The target was the tRNA threonylcarbamoyladenosine biosynthesis protein TsaE from Nautiliaceae: MRIEVNSLEDLNKVTECIKKSGKNIVILSGTLGSGKTTLVKEFVKNEGLNDTVTSPTFAIQNIYADTVYHYDLYNKGSGEFLALGMLEELEKDGWHFLEWGEGLEEVLKTYGLDYLKIKITIDGNKRVYECLN

The starting antibody Fv, numbered sequentially along each chain, was: VH: EVQLVESGGGLVQPGGSLRLSCAASGFTFSSYGMNWVRQAPGKGLEWVGQISKFKKEDTTHYAESVKGRFTISRDDSKNSLYLQMNSLKTEDTAVYYCARRQRKLTFDIEYWGQGTTVTVSS VL: DIVMTQTPLSLSVTPGQPASISCKSSQSIPPELLEAFRNWVLQKPGQSPQRLIYELSKRDSGVPDRFSGSGSGTDFTLKISRVEAEDVGVYYCMQGLLSITFGQGTKLEIK

Folding the sequences together gives this model.
């Protein structure tokens, strides 16, 4: 499903795709500044949570209301994520958002951890979200 | 102290079956992934397979040489790991080691058992 | 299928001299993942295997600092700066990603 996002209403189509996927692990793919963290912010807001959402670029993991787990693998990478035993965190009930998580796809498939991939591209001045089930 | 003690090895004819056990102690057994590794006489180490648990479901993986013939299981209430070996071949003759991973879903072997010998011959 | 090619398969070393064992993986996993997957195992004569090096370069408890691991890409190396008599045994490289693959082993002997 391909969604051009020009408004919060368009972004909510992406959060609905996430909820309808039946998958609670979500890989967010896209360049720096493409809208990965913004999608997590809107998802958290739509769940009725008041947590302040920031990218955990240096902290590995942020947790919002014990229901949304947010990861950024940009600096630490997939290798350090695995070495720290963070794969086991993905067993926890709730939503898991992995910014820059493409490097984990083979590992997730190997362990049978179902995931949804959201690919974000910039096409001119537009942001295009692909919900790749 | 972590201890892994294999048992159930012995002499068996080709086509036969054998069940190996591994008694674990000194750690919370259910929190760790487990492996079986074998070593044929005078040969190197060969991974046989593994068992781990994700959301209370056992997940197993096997080397191609044993797939369809061997079954790994565990009983967390008895702190025990098992290897059921069916349709045994002379190539299955080896010392079989029980081995513990560092965590439930990690990619290592931290501890090795003492091994139990399986001999498959006519 | 992953193949781990270990060289040499046999070493005979004078005590006090260095030794080096190389391992090459056929696996095409991105290099940034490989550190978590790379181990060295030692099997002393008549004993079970024991972990020596984990996560490419971390020594297990009680392993002397004369042992070091390193590597990049598909290649990784175990070095012993000064071989001692107690180092006799078979050294295996090991790489895991759900399944585990061992090298063929390198038998270290003392001259």
């Amino acid at each position: 499903m391909r969604i051009e996002v020009n408004s919060l209403e368009d972004l909510n189509k992406v959060t609905e795709c996430i909820k309808k996927s039946g998958k609670n692990i979500v890989i967010l793919s896209g360049t720096l500044g493409s809208g990965k963290t913004t999608l997590v912010k809107e998802f958290v807001k739509n769940e009725g949570l008041n947590d302040t959402v920031t990218s955990p670029t240096f902290a590995i993991q942020n947790i919002y209301a014990d229901t949304v787990y947010h990861y950024d693998l940009y600096n630490k990478g997939s290798g350090e994520f695995l070495a720290l035993g963070m794969l086991e965190e993905l067993e926890k009930d709730g939503w898991h958002f992995l910014e820059w998580g493409e490097g984990l796809e083979e590992v997730l498939k190997t362990y049978g951890l179902d995931y949804l991939k959201i690919k974000i591209t910039i096409d001119g001045n537009k942001r295009v979200y692909e919900c790749l089930n | 102290e972590v201890q892994l003690v294999e048992s159930g090895g012995g002499l068996v004819q080709p086509g036969g079956s054998l069940r190996l056990s591994c008694a674990a102690s000194g750690f919370t057994f259910s929190s760790y992934g487990m492996n079986w590794v074998r070593q044929a006489p005078g040969k190197g180490l060969e991974w046989v397979g593994q068992i781990s648990k994700f959301k209370k479901e056992d997940t197993t993986h096997y080397a191609e040489s044993v797939k369809g013939r061997f079954t790994i299981s565990r009983d967390d209430s008895k702190n025990s790991l098992y290897l059921q070996m069916n349709s045994l071949k002379t190539e299955d003759t080896a010392v079989y080691y029980c081995a513990r991973r560092q965590r439930k879903l990690t990619f290592d072997i931290e501890y090795w058992g003492q091994g139990t010998t399986v001999t498959v011959s006519s | 299928d992953i193949v781990m090619t270990q060289t040499p398969l046999s070493l005979s070393v004078t005590p006090g001299q260095p030794a080096s064992i190389s391992c090459k993986s056929s696996q095409s996993i991105p290099p940034e993942l490989l550190e978590a997957f790379r181990n060295w195992v030692l099997q002393k004569p008549g004993q079970s295997p024991q972990r020596l090096i984990y996560e490419l370069s971390k020594r297990d408890s009680g392993v002397p600092d004369r042992f070091s691991g390193s590597g990049s890409g598909t290649d990784f190396t175990l070095k012993i700066s000064r071989v001692e008599a107690e180092d006799v045994g078979v050294y295996y490289c090991m790489q895991g990603l759900l399944s585990i693959t061992f090298g063929q082993g390198t038998k270290l002997e003392i001259k």

All structures and effects on binding described here were computed rather than measured, and are at best plausible estimates.

## Mutant 1: VH T106S and VL A36V

In the starting design, the first reference, VH T106 grazed target Y111 and VL A36 rested against target A83. Together, the substitutions were predicted to enhance affinity, and the mutant became the reference. VH S106 hydrogen-bonded through its backbone to Y111, VL V36 covered target G79, L82 and A83, and VH K55 gained a hydrogen bond to target N24. Serine may have let CDR-H3 settle closer while valine filled more space, but their contributions were not separated.

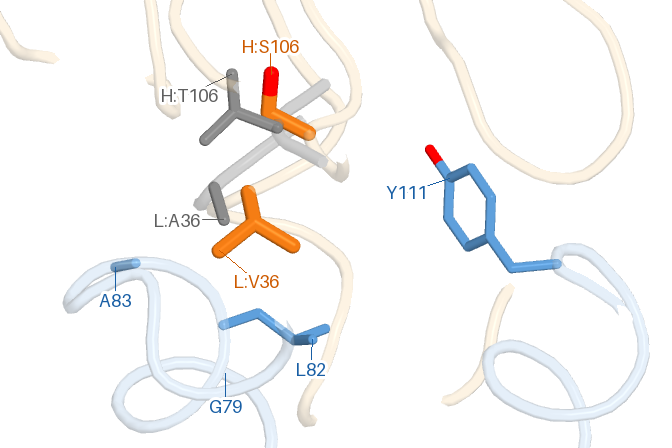
VL A36V and VH T106S are shown with target G79, L82, A83 and Y111, with old side chains gray, new ones orange and target residues blue. These views use one predicted model apiece and draw its polar contacts as dashes; the description keeps to bonds found in a majority of the models.

## Mutant 2: VH K55H and VH T59Y

In CDR-H2, K55 contacted target N24 and E91, while T59 skimmed target T110 and Y111. In this mutant, the modelled interaction was weakened. H55 engaged E91 but not N24, and Y59 made only glancing contacts. Histidine perhaps lacked the useful reach and charge of lysine.

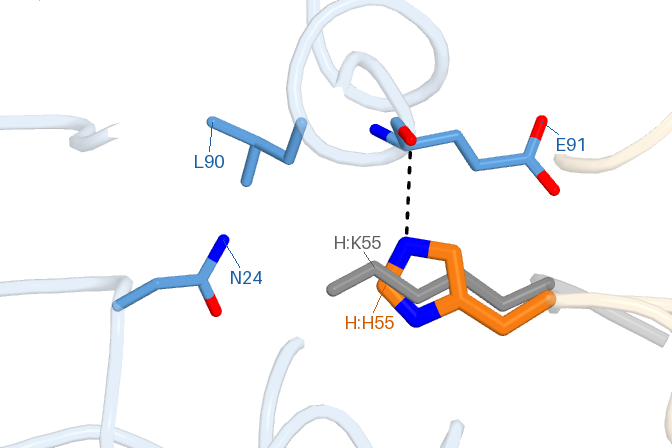
VH K55H is shown with target N24, L90 and E91.

## Mutant 3: VH S106Y and VL E55M

VH S106 made its backbone hydrogen bond to target Y111, and VL E55 in CDR-L2 just reached target A83. The pair amounted to a large downgrade in predicted binding. The complex could not be modelled reliably, so crowding by tyrosine was only a possible explanation.

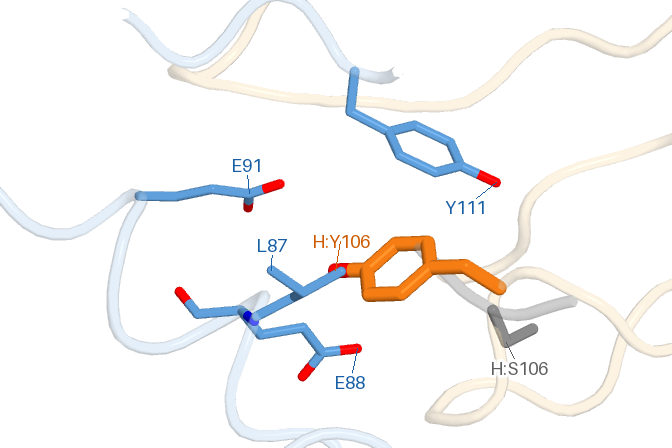
VH S106Y is shown with target L87, E88, E91 and Y111.

## Mutant 4: VL E32S and VL L98R

VL E32 shared a backbone-to-backbone hydrogen bond with target G79, and VL L98 in CDR-L3 lay against target T110. The mutant's predicted hold on the target was weaker. S32 kept the backbone bond, R98 formed a salt bridge with target E106, and VH T59 gained a hydrogen bond to the target Y111 backbone. These gains did not explain the decline, although removing water from arginine can cost more than a salt bridge returns.

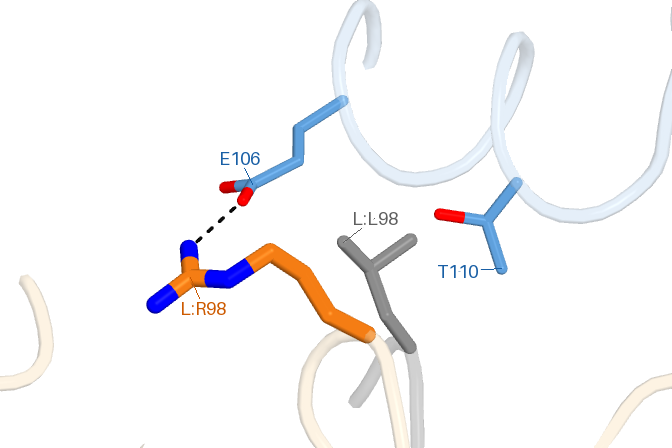
VL L98R is shown with target E106 and T110.

## Mutant 5: VH K104P and VH S106L

In CDR-H3, K104 formed a salt bridge with target E91, and the backbones of K104 and S106 bonded to target E88 and Y111, respectively. Binding was expected to decrease sharply relative to the reference. No dependable arrangement emerged. Proline, which lacks both a charge and a backbone amide hydrogen, may have disrupted the loop, and leucine may have crowded it.

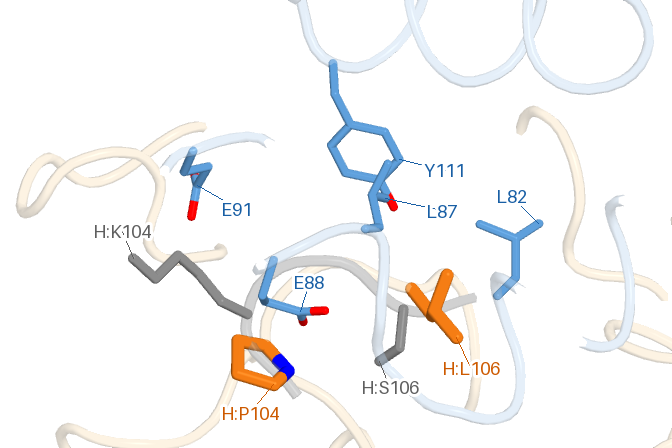
VH K104P and VH S106L are shown with target L82, L87, E88, E91 and Y111.

## Mutant 6: VH S52Y, VL L33Y and VL L98H

VH S52 brushed target Y111, while VL L33 and VL L98 rested on target S78 and T110, respectively. The changes were predicted to leave the antibody binding less tightly. Y52 and Y33 hydrogen-bonded to the backbones of target Y111 and G103, and H98 to target E106, while VH K55 lost its bond to target N24. No single cause was evident, though a polar replacement for VL L98 had again accompanied a decline.

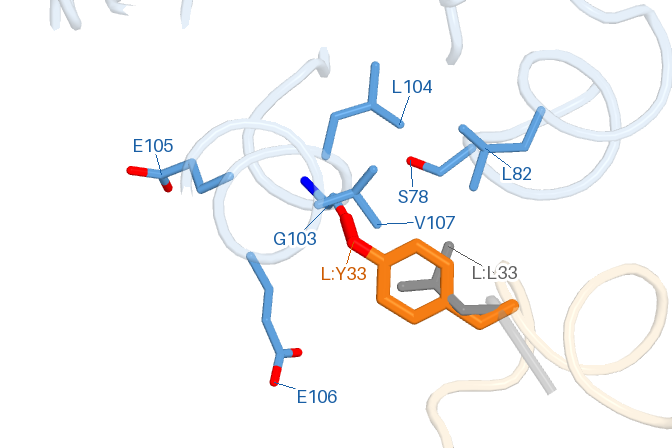
VL L33Y is shown with target S78, L82 and G103 through V107.

## Mutant 7: VH S106Y and VL E55G

The reference still had VH S106 bonded to target Y111 and VL E55 marginally touching target A83. The substitutions greatly reduced predicted affinity, and the antibody could not be placed with confidence. Every mutant with a bulky residue at VH 106 had fared this way, suggesting limited room there, although each carried a second change.

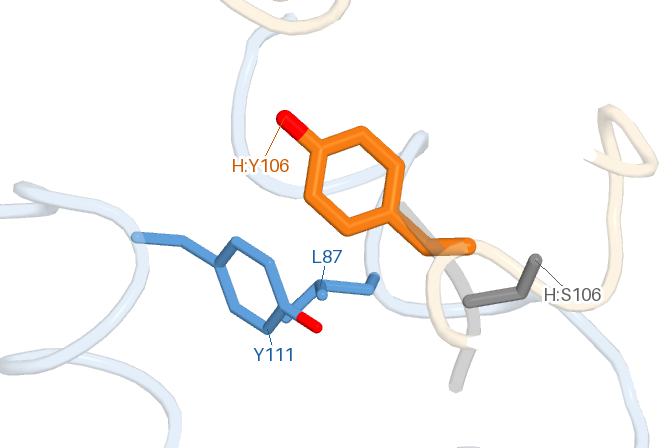
VH S106Y is shown with target L87 and Y111.

## Mutant 8: VH Q50Y and VH R103K

VH Q50 lightly touched target Y111, while VH R103 hydrogen-bonded to the backbone of target L82 and lay across G85 and E88. The computed interaction was severely weakened, with no trustworthy structure to inspect. Lysine preserves charge but may not have reproduced arginine's hydrogen-bonding geometry. Alternatively, tyrosine may have been too large for its site.

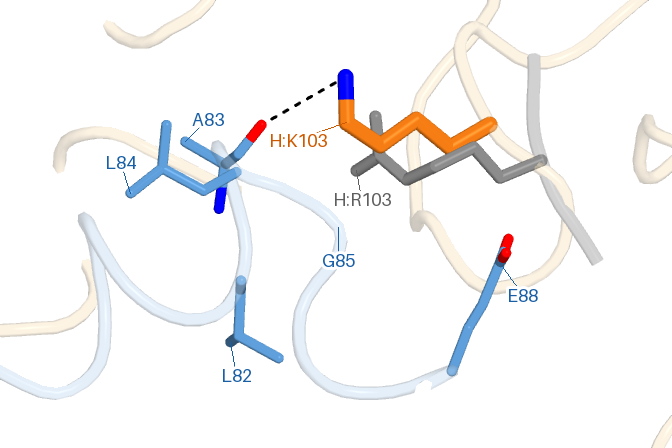
VH R103K is shown with target L82, A83, L84, G85 and E88.

## Mutant 9: VL E55S and VL L97V

Both positions were peripheral, with VL E55 grazing target A83 and VL L97 grazing target V107 and T110. The pair was a downgrade in predicted binding. Neither replacement kept a consistent contact, and VH K55 lost its bond to target N24, although VL E32 gained contact with target S78. Shorter side chains may have given the neighbouring loops less support.

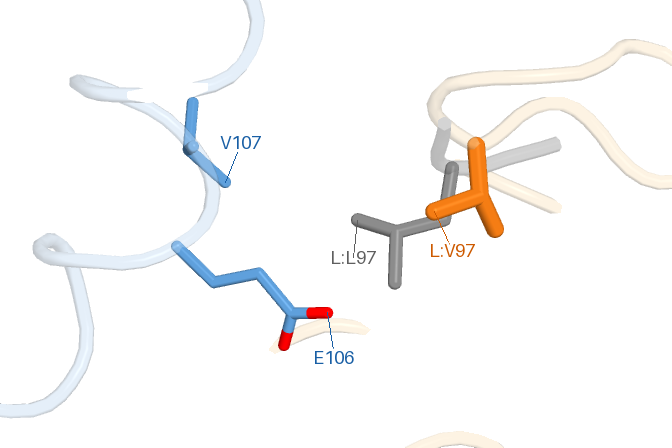
VL L97V is shown with target E106 and V107.

## Mutant 10: VH S52I and VH F107V

VH S52 scarcely reached target Y111, whereas VH F107 sat against the hydrophobic patch of target L82, V107 and Y111. The mutant's predicted hold was much weaker, and its position on the target was uncertain. Valine probably could not fill the space left by the ring, though isoleucine may also have contributed.

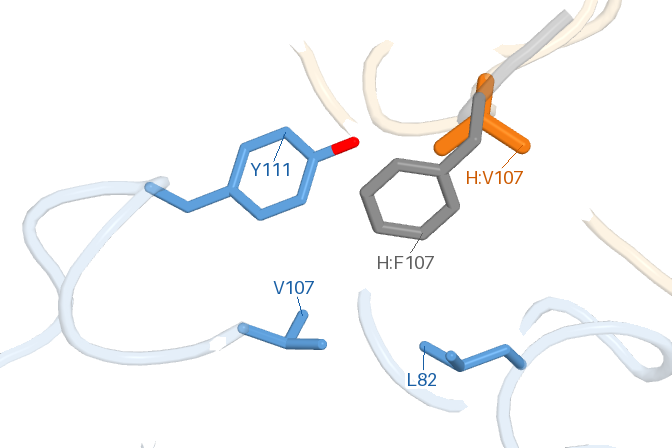
VH F107V is shown with target L82, V107 and Y111.

## Mutant 11: VH F54N, VH L105F and VL L33Y

VH F54 contacted target L90, E91 and L113, VH L105 contacted target L87, E88 and Y111, and VL L33 touched target S78. Binding was expected to increase relative to the reference, and all three changes were carried forward.

F105 kept the leucine's contacts and extended to E91 and L113, while N54 hydrogen-bonded to the backbones of target Y111 and G112. Y33 lay against target L82 and G103, bonding to the latter's backbone. VH K55 lost target N24 but formed a salt bridge with target D93, as VH K56 did with target D114. The new ring in CDR-H3 plausibly took over surface vacated by F54, freeing CDR-H2 for polar contacts. No change could be credited alone, and VL L33Y had also appeared in the less favorable mutant 6.

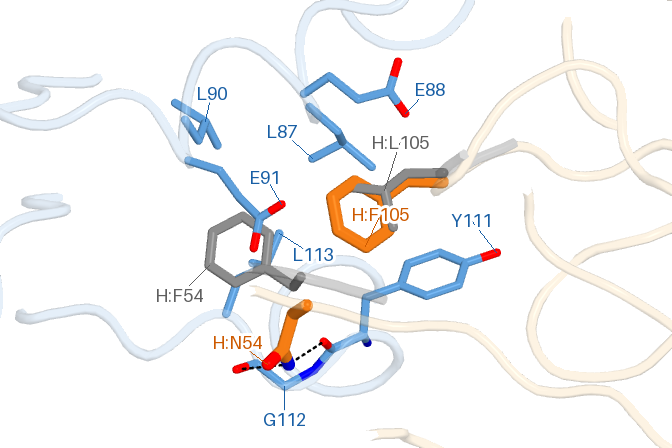
VH L105F and VH F54N are shown with target L87, E88, L90, E91, Y111, G112 and L113.

## Mutant 12: VH Q50I and VH K55S

VH Q50 skimmed target T110 and Y111, while VH K55 engaged target E91 and D93. The modelled interaction was weakened in this mutant. I50 made no lasting contact, and S55 retained only its backbone bond to E91. Loss of the salt bridge and packing was a likely cause, consistent with the earlier decline when histidine replaced this lysine.

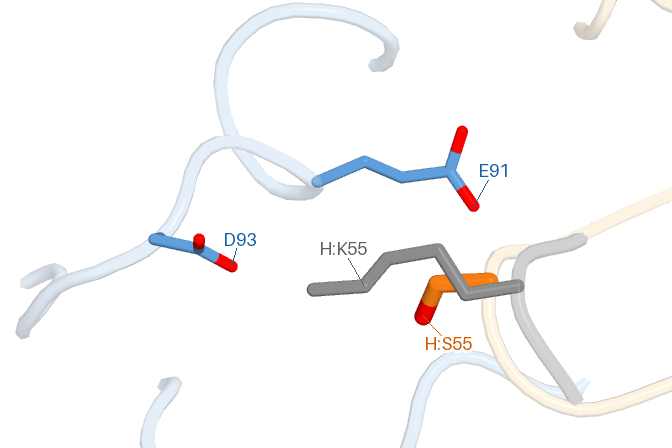
VH K55S is shown with target E91 and D93.

## Mutant 13: VL E32D and VL L97Y

VL E32 rested on target S78 and bonded to target G79, while VL L97 had no persistent contact. The substitutions were predicted to enhance affinity, and the mutant became the reference. D32 kept the G79 bond and added one to the S78 backbone, and Y97 grazed target E106. VL Y33 gained contact with G79, and VL L98 shifted from target T110 to E106. The shorter aspartate may have suited the start of the helix at S78, although tyrosine could also have helped by repositioning CDR-L3.

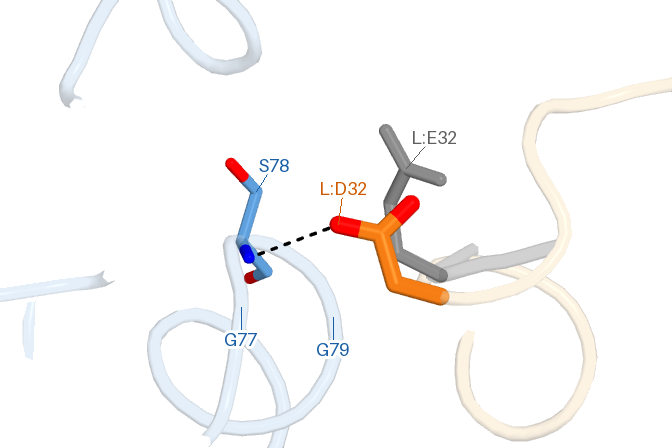
VL E32D is shown with target G77, S78 and G79.

## Mutant 14: VH R103I, VH F107L and VL E35K

VH R103 bonded to the target L82 backbone, VH F107 covered target L82, V107 and Y111, and VL E35 had no regular partner on the target. The changes were predicted to leave the antibody binding less tightly. I103 and L107 made only faint contacts, K35 remained unengaged, and VH K104 lost its backbone bond to target E88. Removing both the guanidinium group and the aromatic ring probably loosened CDR-H3.

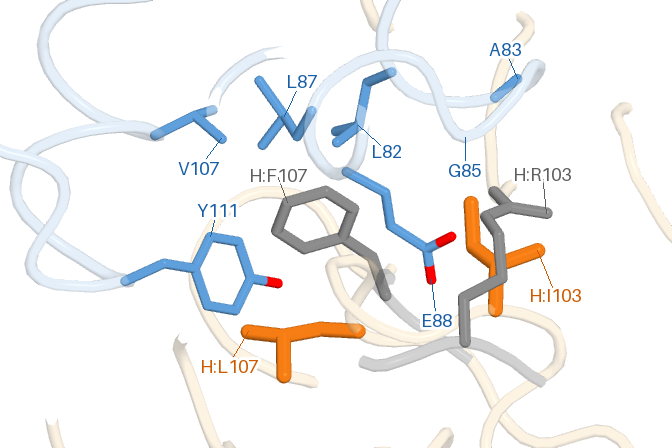
VH R103I and VH F107L are shown with target L82, A83, G85, L87, E88, V107 and Y111.

## The final design and the target's preferences

Mutant 13 was the best overall, with predicted binding far better than at the start. It carried VH F54N, L105F and T106S and VL E32D, L33Y, A36V and L97Y: VH: EVQLVESGGGLVQPGGSLRLSCAASGFTFSSYGMNWVRQAPGKGLEWVGQISKNKKEDTTHYAESVKGRFTISRDDSKNSLYLQMNSLKTEDTAVYYCARRQRKFSFDIEYWGQGTTVTVSS VL: DIVMTQTPLSLSVTPGQPASISCKSSQSIPPDYLEVFRNWVLQKPGQSPQRLIYELSKRDSGVPDRFSGSGSGTDFTLKISRVEAEDVGVYYCMQGYLSITFGQGTKLEIK

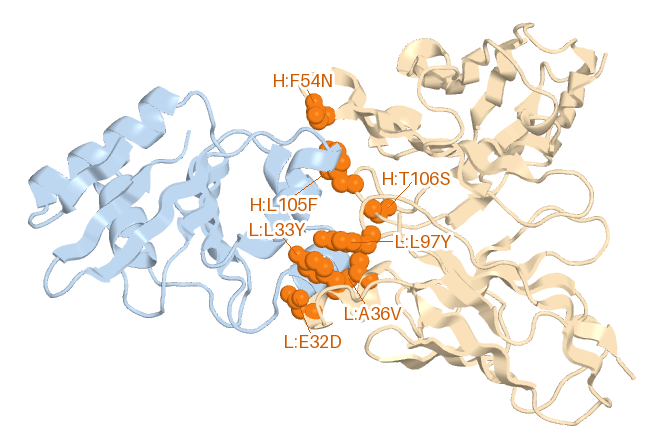
The final complex is shown with the target pale blue, the binder pale orange and side chains differing from the start as orange spheres.

Because changes were always combined, preferences at single positions remained inferences. The predictions favored an interface centred on CDR-H3, with phenylalanines at VH 105 and 107 covering target L82, L87, V107, Y111 and L113, and a small serine between them. Around this core, VH R101 and R103 supplied hydrogen bonds, a polar asparagine at VH 54 met the target backbone, and lysines at VH 104, 55 and 56 paired with target E91, D93 and D114, respectively. In VL, they favored a short acid at 32, tyrosine at 33 and valine at 36 beside target S78 to A83, with tyrosine at 97 and leucine at 98 near target E106.

They disfavored mutants with bulk at VH 106, proline at VH 104, smaller aliphatic residues at VH 107, replacements for VH K55 or R103, or polar residues at VL 98. Extra hydrogen bonds or salt bridges were not by themselves enough to improve predicted binding.